User: The target is a HEAT repeat domain-containing protein from Euryarchaeota, and the binder is a 65-residue minibinder.
Target sequence: MNGMLEESTGGNEQERWKAVSEMRRLGPQAVDYLIINLWDHDKMVRMAAVDALGSIGDPRAYEHLVSLIEDPDHDIRFACVNALGNLGDERATGPLKKACRDKNGYVRTIAAEILEKMLSAKKDSS
Starting binder sequence: MDPLEYLDMSKLSDEKKEQVKEEAKRLMELFERLRNKNPEITEKENEDFFKFIIYALKFLIVYLQ

Folding the sequences together gives this model.
Amino acid sequence: MNGMLEESTGGNEQERWKAVSEMRRLGPQAVDYLIINLWDHDKMVRMAAVDALGSIGDPRAYEHLVSLIEDPDHDIRFACVNALGNLGDERATGPLKKACRDKNGYVRTIAAEILEKMLSAKKDSS
Amino acid sequence: MDPLEYLDMSKLSDEKKEQVKEEAKRLMELFERLRNKNPEITEKENEDFFKFIIYALKFLIVYLQ
């Protein structure tokens, strides 16, 4: 009974969400921890990890963020596309083109914006 | 649509209420911009995105308490 009450309170995911949300202040030191949290069953914990990794900008996050473009939850796919835009990694052009064909309208729209920005910045630097 | 109507901020200090209001403004501005940019976005998708904004703001309120 008591073990079930502890699990049913939900306080565990809120604590994980808070911890993940604060980890961005540590910068690259937090990256491995944040990558682990991309697999949390709670989508808000996953969202917080995606946001923090995008904010940190460490290239170690790239491959993991790319994999989330195919997450079944469109809110996660949206957050992932936004984080890839924040990273600014030119390798994201292909994955972003795929996201431009996403079944969700918000995912398609943010992906197209980010891709346009990346291609515009590339033109200016060449 | 006003996301603040769906929130209970009664336990927050005035400073923390302003933090929630600023985040709500930021998220709603993003929502409106994307919605206006793509006329193919369905009403269901608008409803889902708005509900997600409310959910995210509720998490922020719990965090600030």
The structures and the outcomes here are all computed: each result is a predicted change in binding, and nothing has been measured. The first step is the substitution E45->I in the binder. What does it do?

Reply: It is predicted to destabilize the complex, by a large margin, so the starting design stays the current lead. E45 sits in the binder's helix 2, where its side chain hydrogen-bonds to the backbone of the target's G105 and rests against the target's Y106. With I45 the model can't settle on a reliable placement, so no new contacts can be read. A likely reason is that isoleucine has no polar group to replace the lost hydrogen bond.

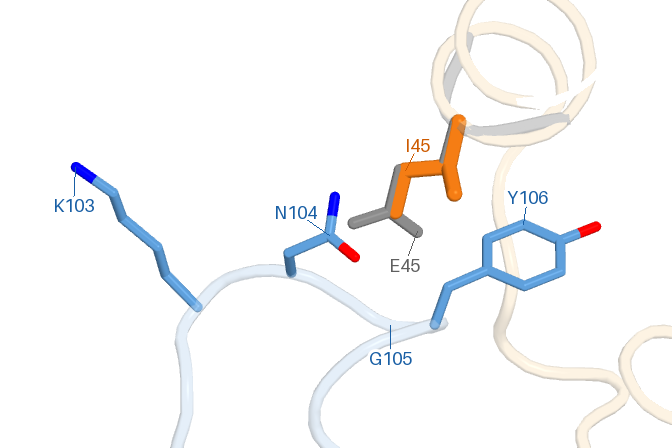
Close-up of E45->I laid onto the earlier design's pose, with the old side chain in gray, the new one in orange and the target's K103, N104, G105 and Y106 in blue. These views use one predicted model apiece and draw its polar contacts as dashes; the discussion ignores those that don't recur across predictions.

User: What about Y63->M, which trades an aromatic side chain for a flexible one?

Reply: This substitution is predicted to leave binding about where it was, and the starting design remains the current lead. Y63 lies near the end of helix 2, against the target's E22. M63 leaves E22 and instead touches the target's W17, K18 and S21. One set of contacts replaces another, which may be why the balance hardly moves.

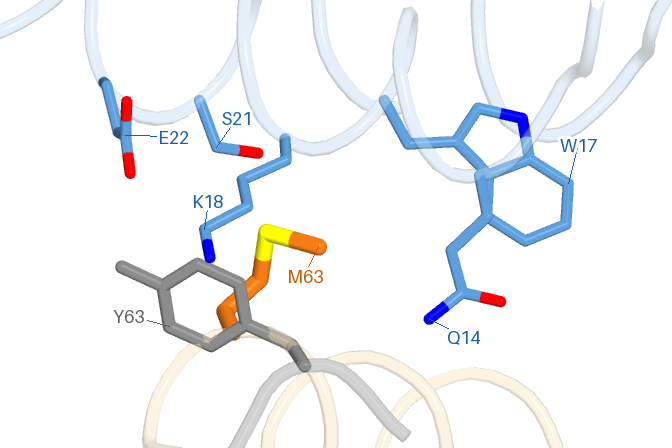
Close-up of Y63->M near the target's Q14, W17, K18, S21 and E22.

User: The following step makes two substitutions together, F31->Y + N38->R. How does the pair fare?

Reply: The pair is predicted to bind far worse, and the current lead is unchanged. F31, in helix 1, packs against the target's Y106, and Y31 still does. N38, in the loop between the helices, hydrogen-bonds to the target's T109 and packs on it. R38 loses both contacts and ends up close to the target's R108. Two positive charges so near each other should repel, which makes R38 the likelier culprit, but the pair was not separated, so neither change can be blamed with certainty.

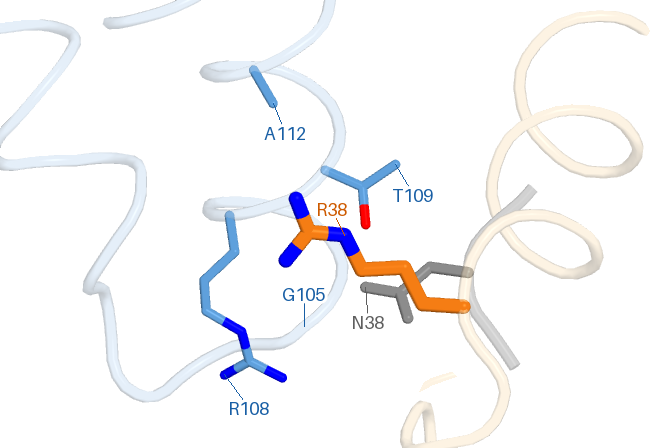
Close-up of N38->R near the target's G105, R108, T109 and A112.

User: Back at position 45, what does E45->S do? Serine is small but still polar.

Reply: It is predicted to destabilize the complex severely, so the starting design is still the current lead. Once again the model finds no dependable placement, and the fate of E45's hydrogen bond to the G105 backbone and its packing on Y106 can't be traced. Serine is polar but much shorter than glutamate and uncharged, so it probably cannot do the same job from this spot.

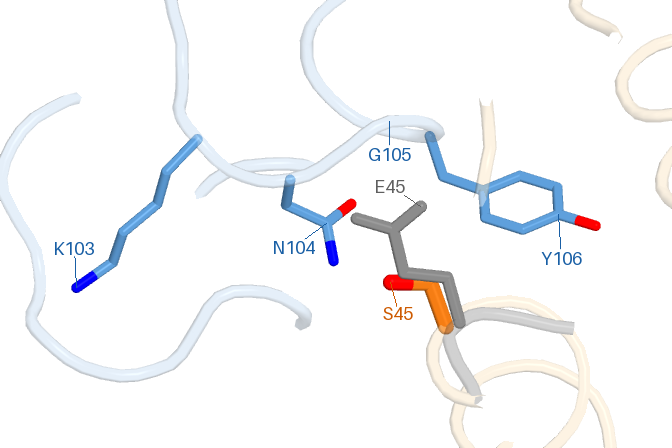
Close-up of E45->S laid onto the earlier design's pose, near the target's K103, N104, G105 and Y106.

User: And L34->N, a greasy side chain exchanged for a polar one of similar size?

Reply: The predicted loss is large, and the current lead stands. L34 is in helix 1, packed among the target's F78, Y106, T109 and I110. N34 keeps Y106 and T109 and even gains a hydrogen bond to T109, but it no longer touches F78 or I110. The new hydrogen bond evidently doesn't compensate. The inference is that a polar amide is a poor match for a largely hydrophobic pocket.

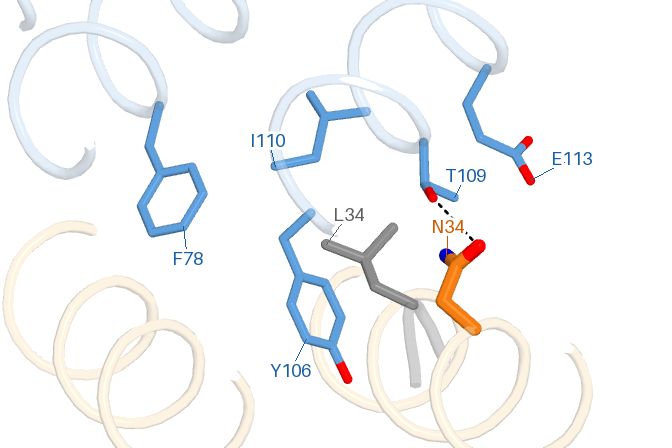
Close-up of L34->N near the target's F78, Y106, T109, I110 and E113.

User: What happens with N46->P?

Reply: N46->P is predicted to bind worse, so nothing is carried forward. N46 sits early in helix 2 and hydrogen-bonds to the target's Y106, whereas P46 only grazes that residue. The disturbance reaches further: E45 loses its hydrogen bond to the G105 backbone, and L34 loses its packing on Y106. Proline has no side-chain hydrogen-bonding group and fits poorly within helices, which plausibly accounts for the damage.

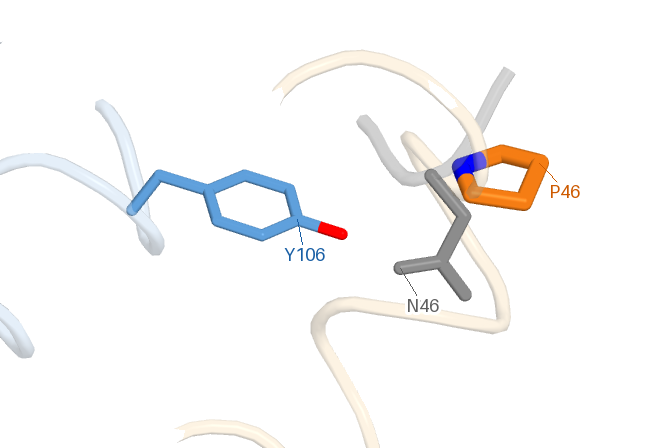
Close-up of N46->P beside the target's Y106.

User: Position 34 again, this time L34->V, which stays hydrophobic but is a little smaller. Better or worse?

Reply: Neither: predicted binding is about the same, and the starting design remains the current lead. V34 holds on to the target's Y106 and T109 but gives up F78 and I110, the same two contacts that N34 lost. Since valine is tolerated and asparagine is not, the hydrophobic character of the side chain seems to matter more here than its exact reach.

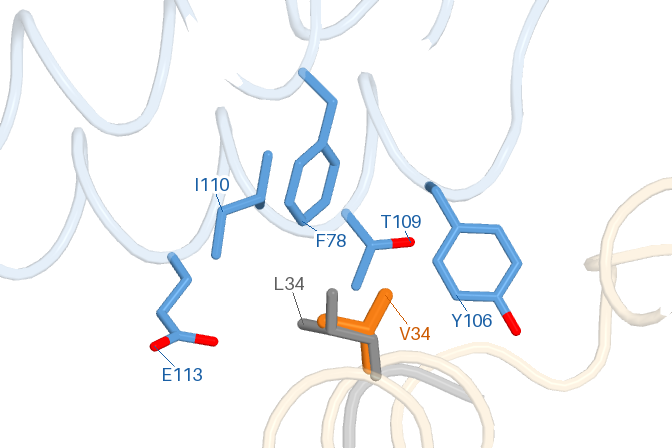
Close-up of L34->V near the target's F78, Y106, T109, I110 and E113.

User: Now a double substitution, N38->D + N46->D, which puts in two negative charges. What is the outcome?

Reply: Together they are predicted to stabilize the complex, a plain gain, and the design carrying both becomes the current lead. In the loop, N38 had a hydrogen bond to the target's T109; D38 still packs on T109 but now forms a salt bridge with the target's R108. In helix 2, D46 keeps the hydrogen bond to Y106 that N46 had. The opposite charges of D38 and R108 offer a natural explanation, though this step alone can't divide the credit between the two changes.

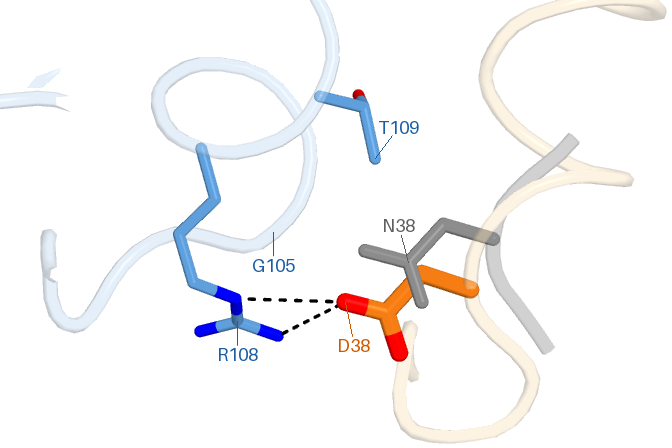
Close-up of N38->D near the target's G105, R108 and T109.

User: Starting from that lead, what does E45->D do? The charge stays and the side chain gets shorter.

Reply: The result is predicted to bind worse, so E45 stays. That is surprising from the local contacts: D45 still hydrogen-bonds to the G105 backbone and packs on Y106, and it adds a hydrogen bond to the target's N104. Elsewhere L34 loses F78 and F52 loses the target's D75, so the shorter side chain may be satisfied only at its neighbors' expense. The contacts do not prove that.

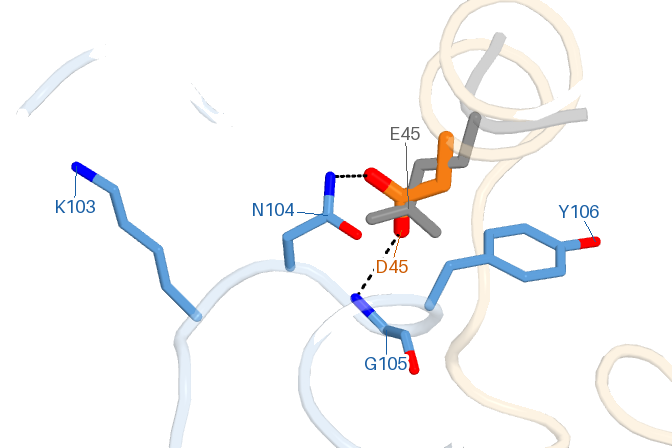
Close-up of E45->D near the target's K103, N104, G105 and Y106.

User: What about F52->Y, which only adds a hydroxyl group to the ring?

Reply: This one is predicted to bind better, and Y52 joins D38 and D46 in the current lead. Position 52 is in the middle of helix 2, packed against the target's M47, D75, F78 and A79, and Y52 touches exactly the same four residues. The contacts therefore don't explain the gain. All that can be said is that the aromatic packing survives and the added polar group is accepted.

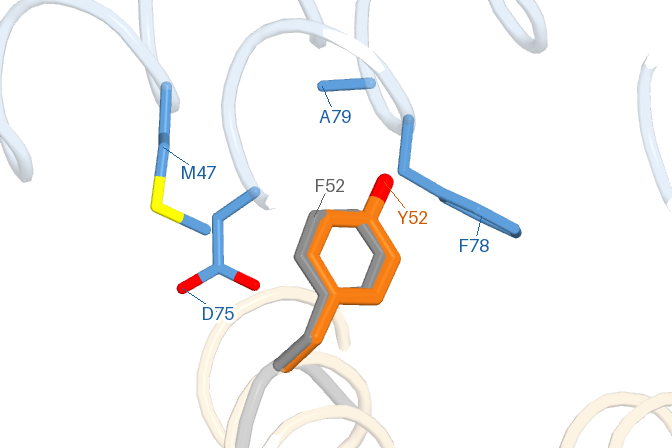
Close-up of F52->Y near the target's M47, D75, F78 and A79.

User: On that lead, how does L34->V + E45->N turn out?

Reply: The combination is predicted to destabilize the complex strongly, and the current lead is kept. V34 again retains Y106 and T109 while losing F78 and I110. N45 still packs on Y106 but no longer hydrogen-bonds to the G105 backbone. Because L34->V alone made little difference in the starting design, suspicion falls on E45->N and its missing hydrogen bond. The background has changed since then, so that remains an inference.

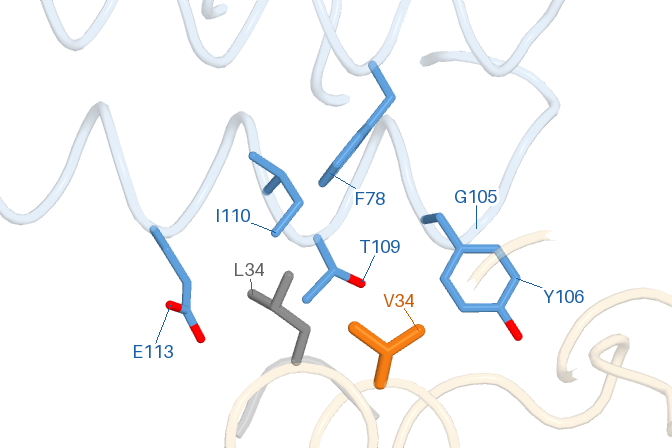
Close-up of L34->V near the target's F78, G105, Y106, T109, I110 and E113.

User: And F49->W + F59->L, two changes in helix 2?

Reply: Predicted binding becomes far worse, so both phenylalanines remain in the current lead. F49 packs on the target's F78 and Y106, while the bulkier W49 reaches only Y106. L59 keeps all the contacts F59 had, with W17, M44, M47, A48 and D51 of the target. The visible loss is thus at position 49, where tryptophan may be too large, but the pair does not prove which change is responsible.

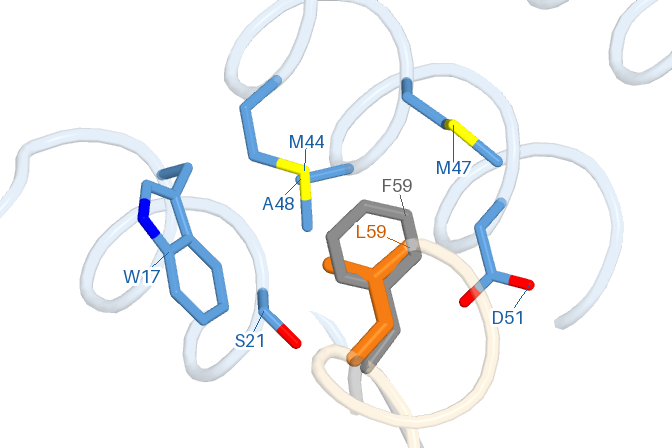
Close-up of F59->L near the target's W17, S21, M44, M47, A48 and D51.

User: What does D46->T + F59->I do?

Reply: Little overall: the pair is predicted to bind about as well as the current lead, which stays in place. T46 preserves the hydrogen bond to the target's Y106. I59 keeps W17, M44, M47 and A48 but drops D51, and its backbone now hydrogen-bonds to the target's S21. An even result could mean two neutral changes or two that cancel, and this step can't tell which.

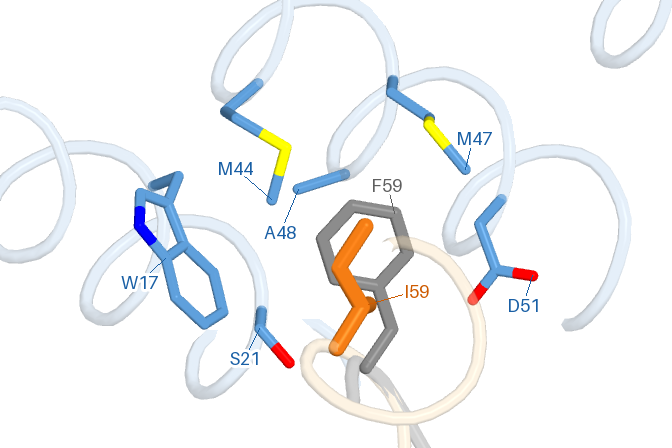
Close-up of F59->I near the target's W17, S21, M44, M47, A48 and D51.

User: Then F59->L on its own?

Reply: Predicted binding is again about level with the current lead, which is not replaced. L59 gives up M44, keeps W17, M47, A48 and D51, and gains a backbone hydrogen bond to S21. Leucine is also hydrophobic, so it can plausibly stand in for phenylalanine here. This also makes F49->W the more likely cause of the earlier large loss.

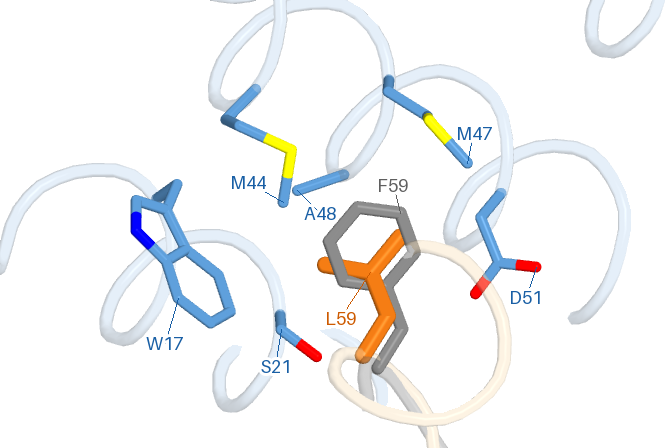
Close-up of F59->L near the target's W17, S21, M44, M47, A48 and D51.

User: How about F31->I in helix 1, hydrophobic for hydrophobic?

Reply: It is predicted to bind worse, and F31 stays in the current lead. Both side chains pack on the target's Y106, so the list of contacts doesn't reveal the difference. What isoleucine lacks is an aromatic ring to set against the tyrosine's, and that is a reasonable guess at the cause.

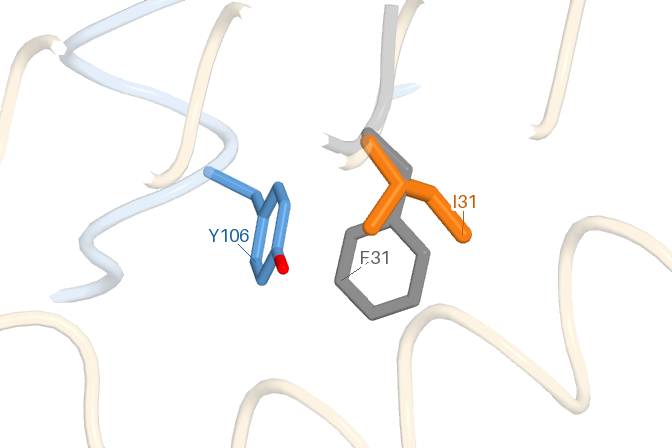
Close-up of F31->I beside the target's Y106.

User: And F59->I without any partner?

Reply: Alone, it is predicted to stabilize the complex, and I59 enters the current lead with D38, D46 and Y52. I59 packs on W17, M44, M47 and A48, loses D51 and gains the backbone hydrogen bond to S21. That bond can't be the whole story, since L59 formed it too without a gain. The contacts leave the advantage of isoleucine unexplained. The result does recast the earlier pair: with D46->T added, the benefit vanished, which suggests that D46 is worth keeping.

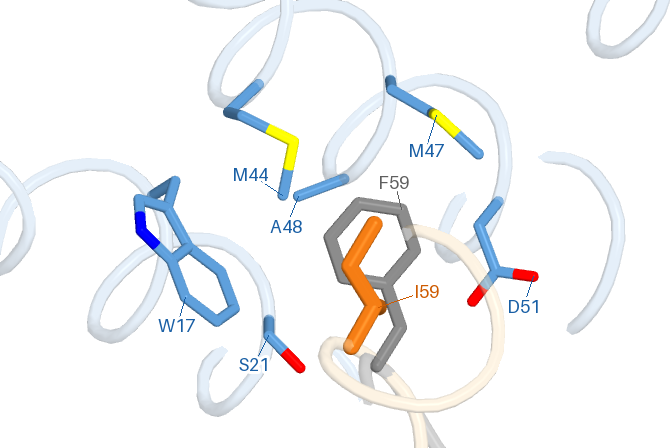
Close-up of F59->I in the current lead, near the target's W17, S21, M44, M47, A48 and D51.

User: With I59 in place, what does E47->R do?

Reply: Reversing this charge is predicted to change binding very little, so E47 is retained. E47, in helix 2, packs on the target's M1, and R47 makes no lasting contact with the target. Losing that touch seems to cost little, perhaps because the charge has no strong partner here.

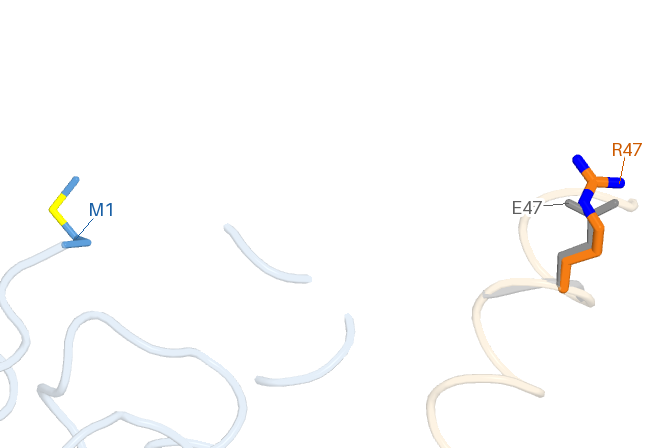
Close-up of E47->R beside the target's M1.

User: And K51->M, which removes a positive charge?

Reply: The predicted effect is again close to nil, and the current lead holds. K51, also in helix 2, hydrogen-bonds to the backbone of the target's M4 and packs on M4 and L5. M51 has no stable contact with the target at all. As these interactions vanish without a clear penalty, they probably contribute little to the predicted binding.

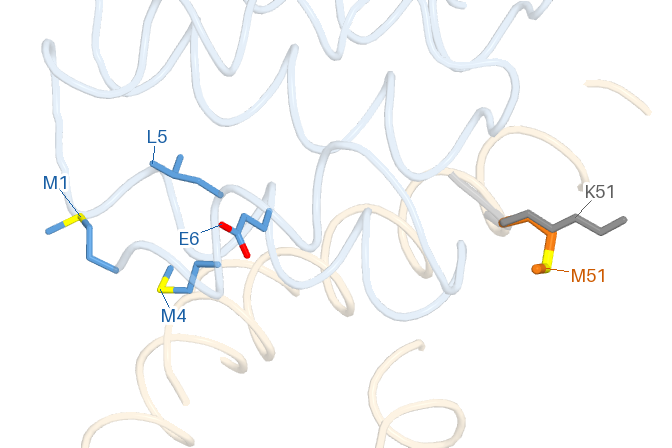
Close-up of K51->M near the target's M1, M4, L5 and E6.

User: What about E40->Y, in the loop between the helices?

Reply: Predicted binding stays about the same, and E40 is kept. Both E40 and Y40 only brush the target's R108, so a small effect is unsurprising: the side chain has little to do with the interface in either form.

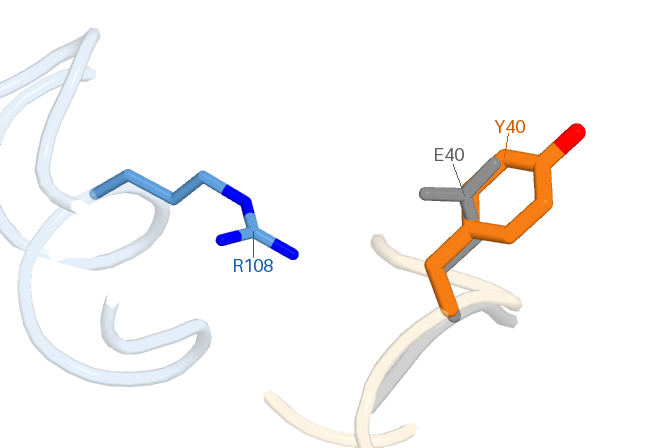
Close-up of E40->Y beside the target's R108.

User: Which design comes out best overall, and how does it compare with the start?

Reply: The best is the lead carrying N38->D + N46->D + F52->Y + F59->I. It is predicted to bind far better than the starting design, and its modelled interface is a confident one.
Final binder sequence: MDPLEYLDMSKLSDEKKEQVKEEAKRLMELFERLRNKDPEITEKEDEDFFKYIIYALKILIVYLQ

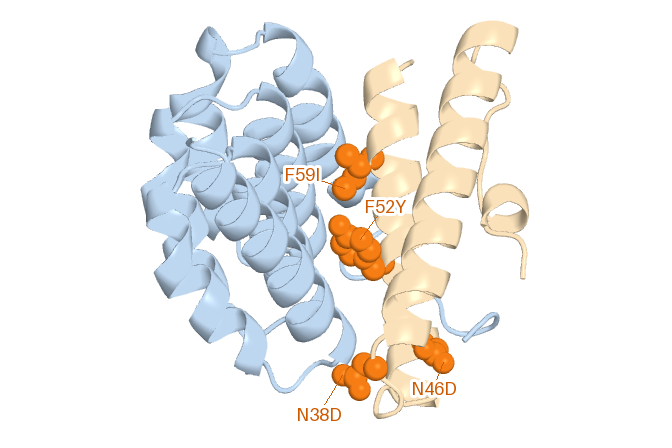
The whole final complex, with the target in pale blue, the binder in pale orange and the side chains that differ from the start shown as orange spheres.

User: So what does this target want from a binder?

Reply: The predictions favor a hydrophobic core with well-placed charges around it. The core lies on the target's F78, Y106, T109 and I110. Position 34 should be hydrophobic, as leucine or valine but not asparagine. Position 31 favors an aromatic side chain over isoleucine, and position 49 appears to favor phenylalanine over tryptophan, though that swap was only tried with another change.

Position 45 is the most demanding. Glutamate, bound to the G105 backbone, outperforms isoleucine, serine and aspartate, and probably asparagine, which was tested only alongside L34->V. Keeping the charge or the polarity is not enough.

At position 38 the predictions favor an acid facing the target's R108, and arginine there looks risky, although both were tried only in pairs. Position 46 seems best as aspartate, hydrogen-bonded to Y106, while proline is one to avoid. R33 and K37 form salt bridges with the target's E113; they were never varied, so their importance is untested.

Further along helix 2, position 52 favors tyrosine over phenylalanine, and position 59 favors isoleucine, with leucine and phenylalanine about equal behind it, against the target's W17, M44, M47 and A48. Positions 40, 47, 51 and 63 tolerated the single substitutions tried, so they look like freer places to vary. In short, the predictions favor protecting the hydrophobic core and E45, matching charges with their opposites, and not counting on an extra hydrogen bond to make up for lost packing.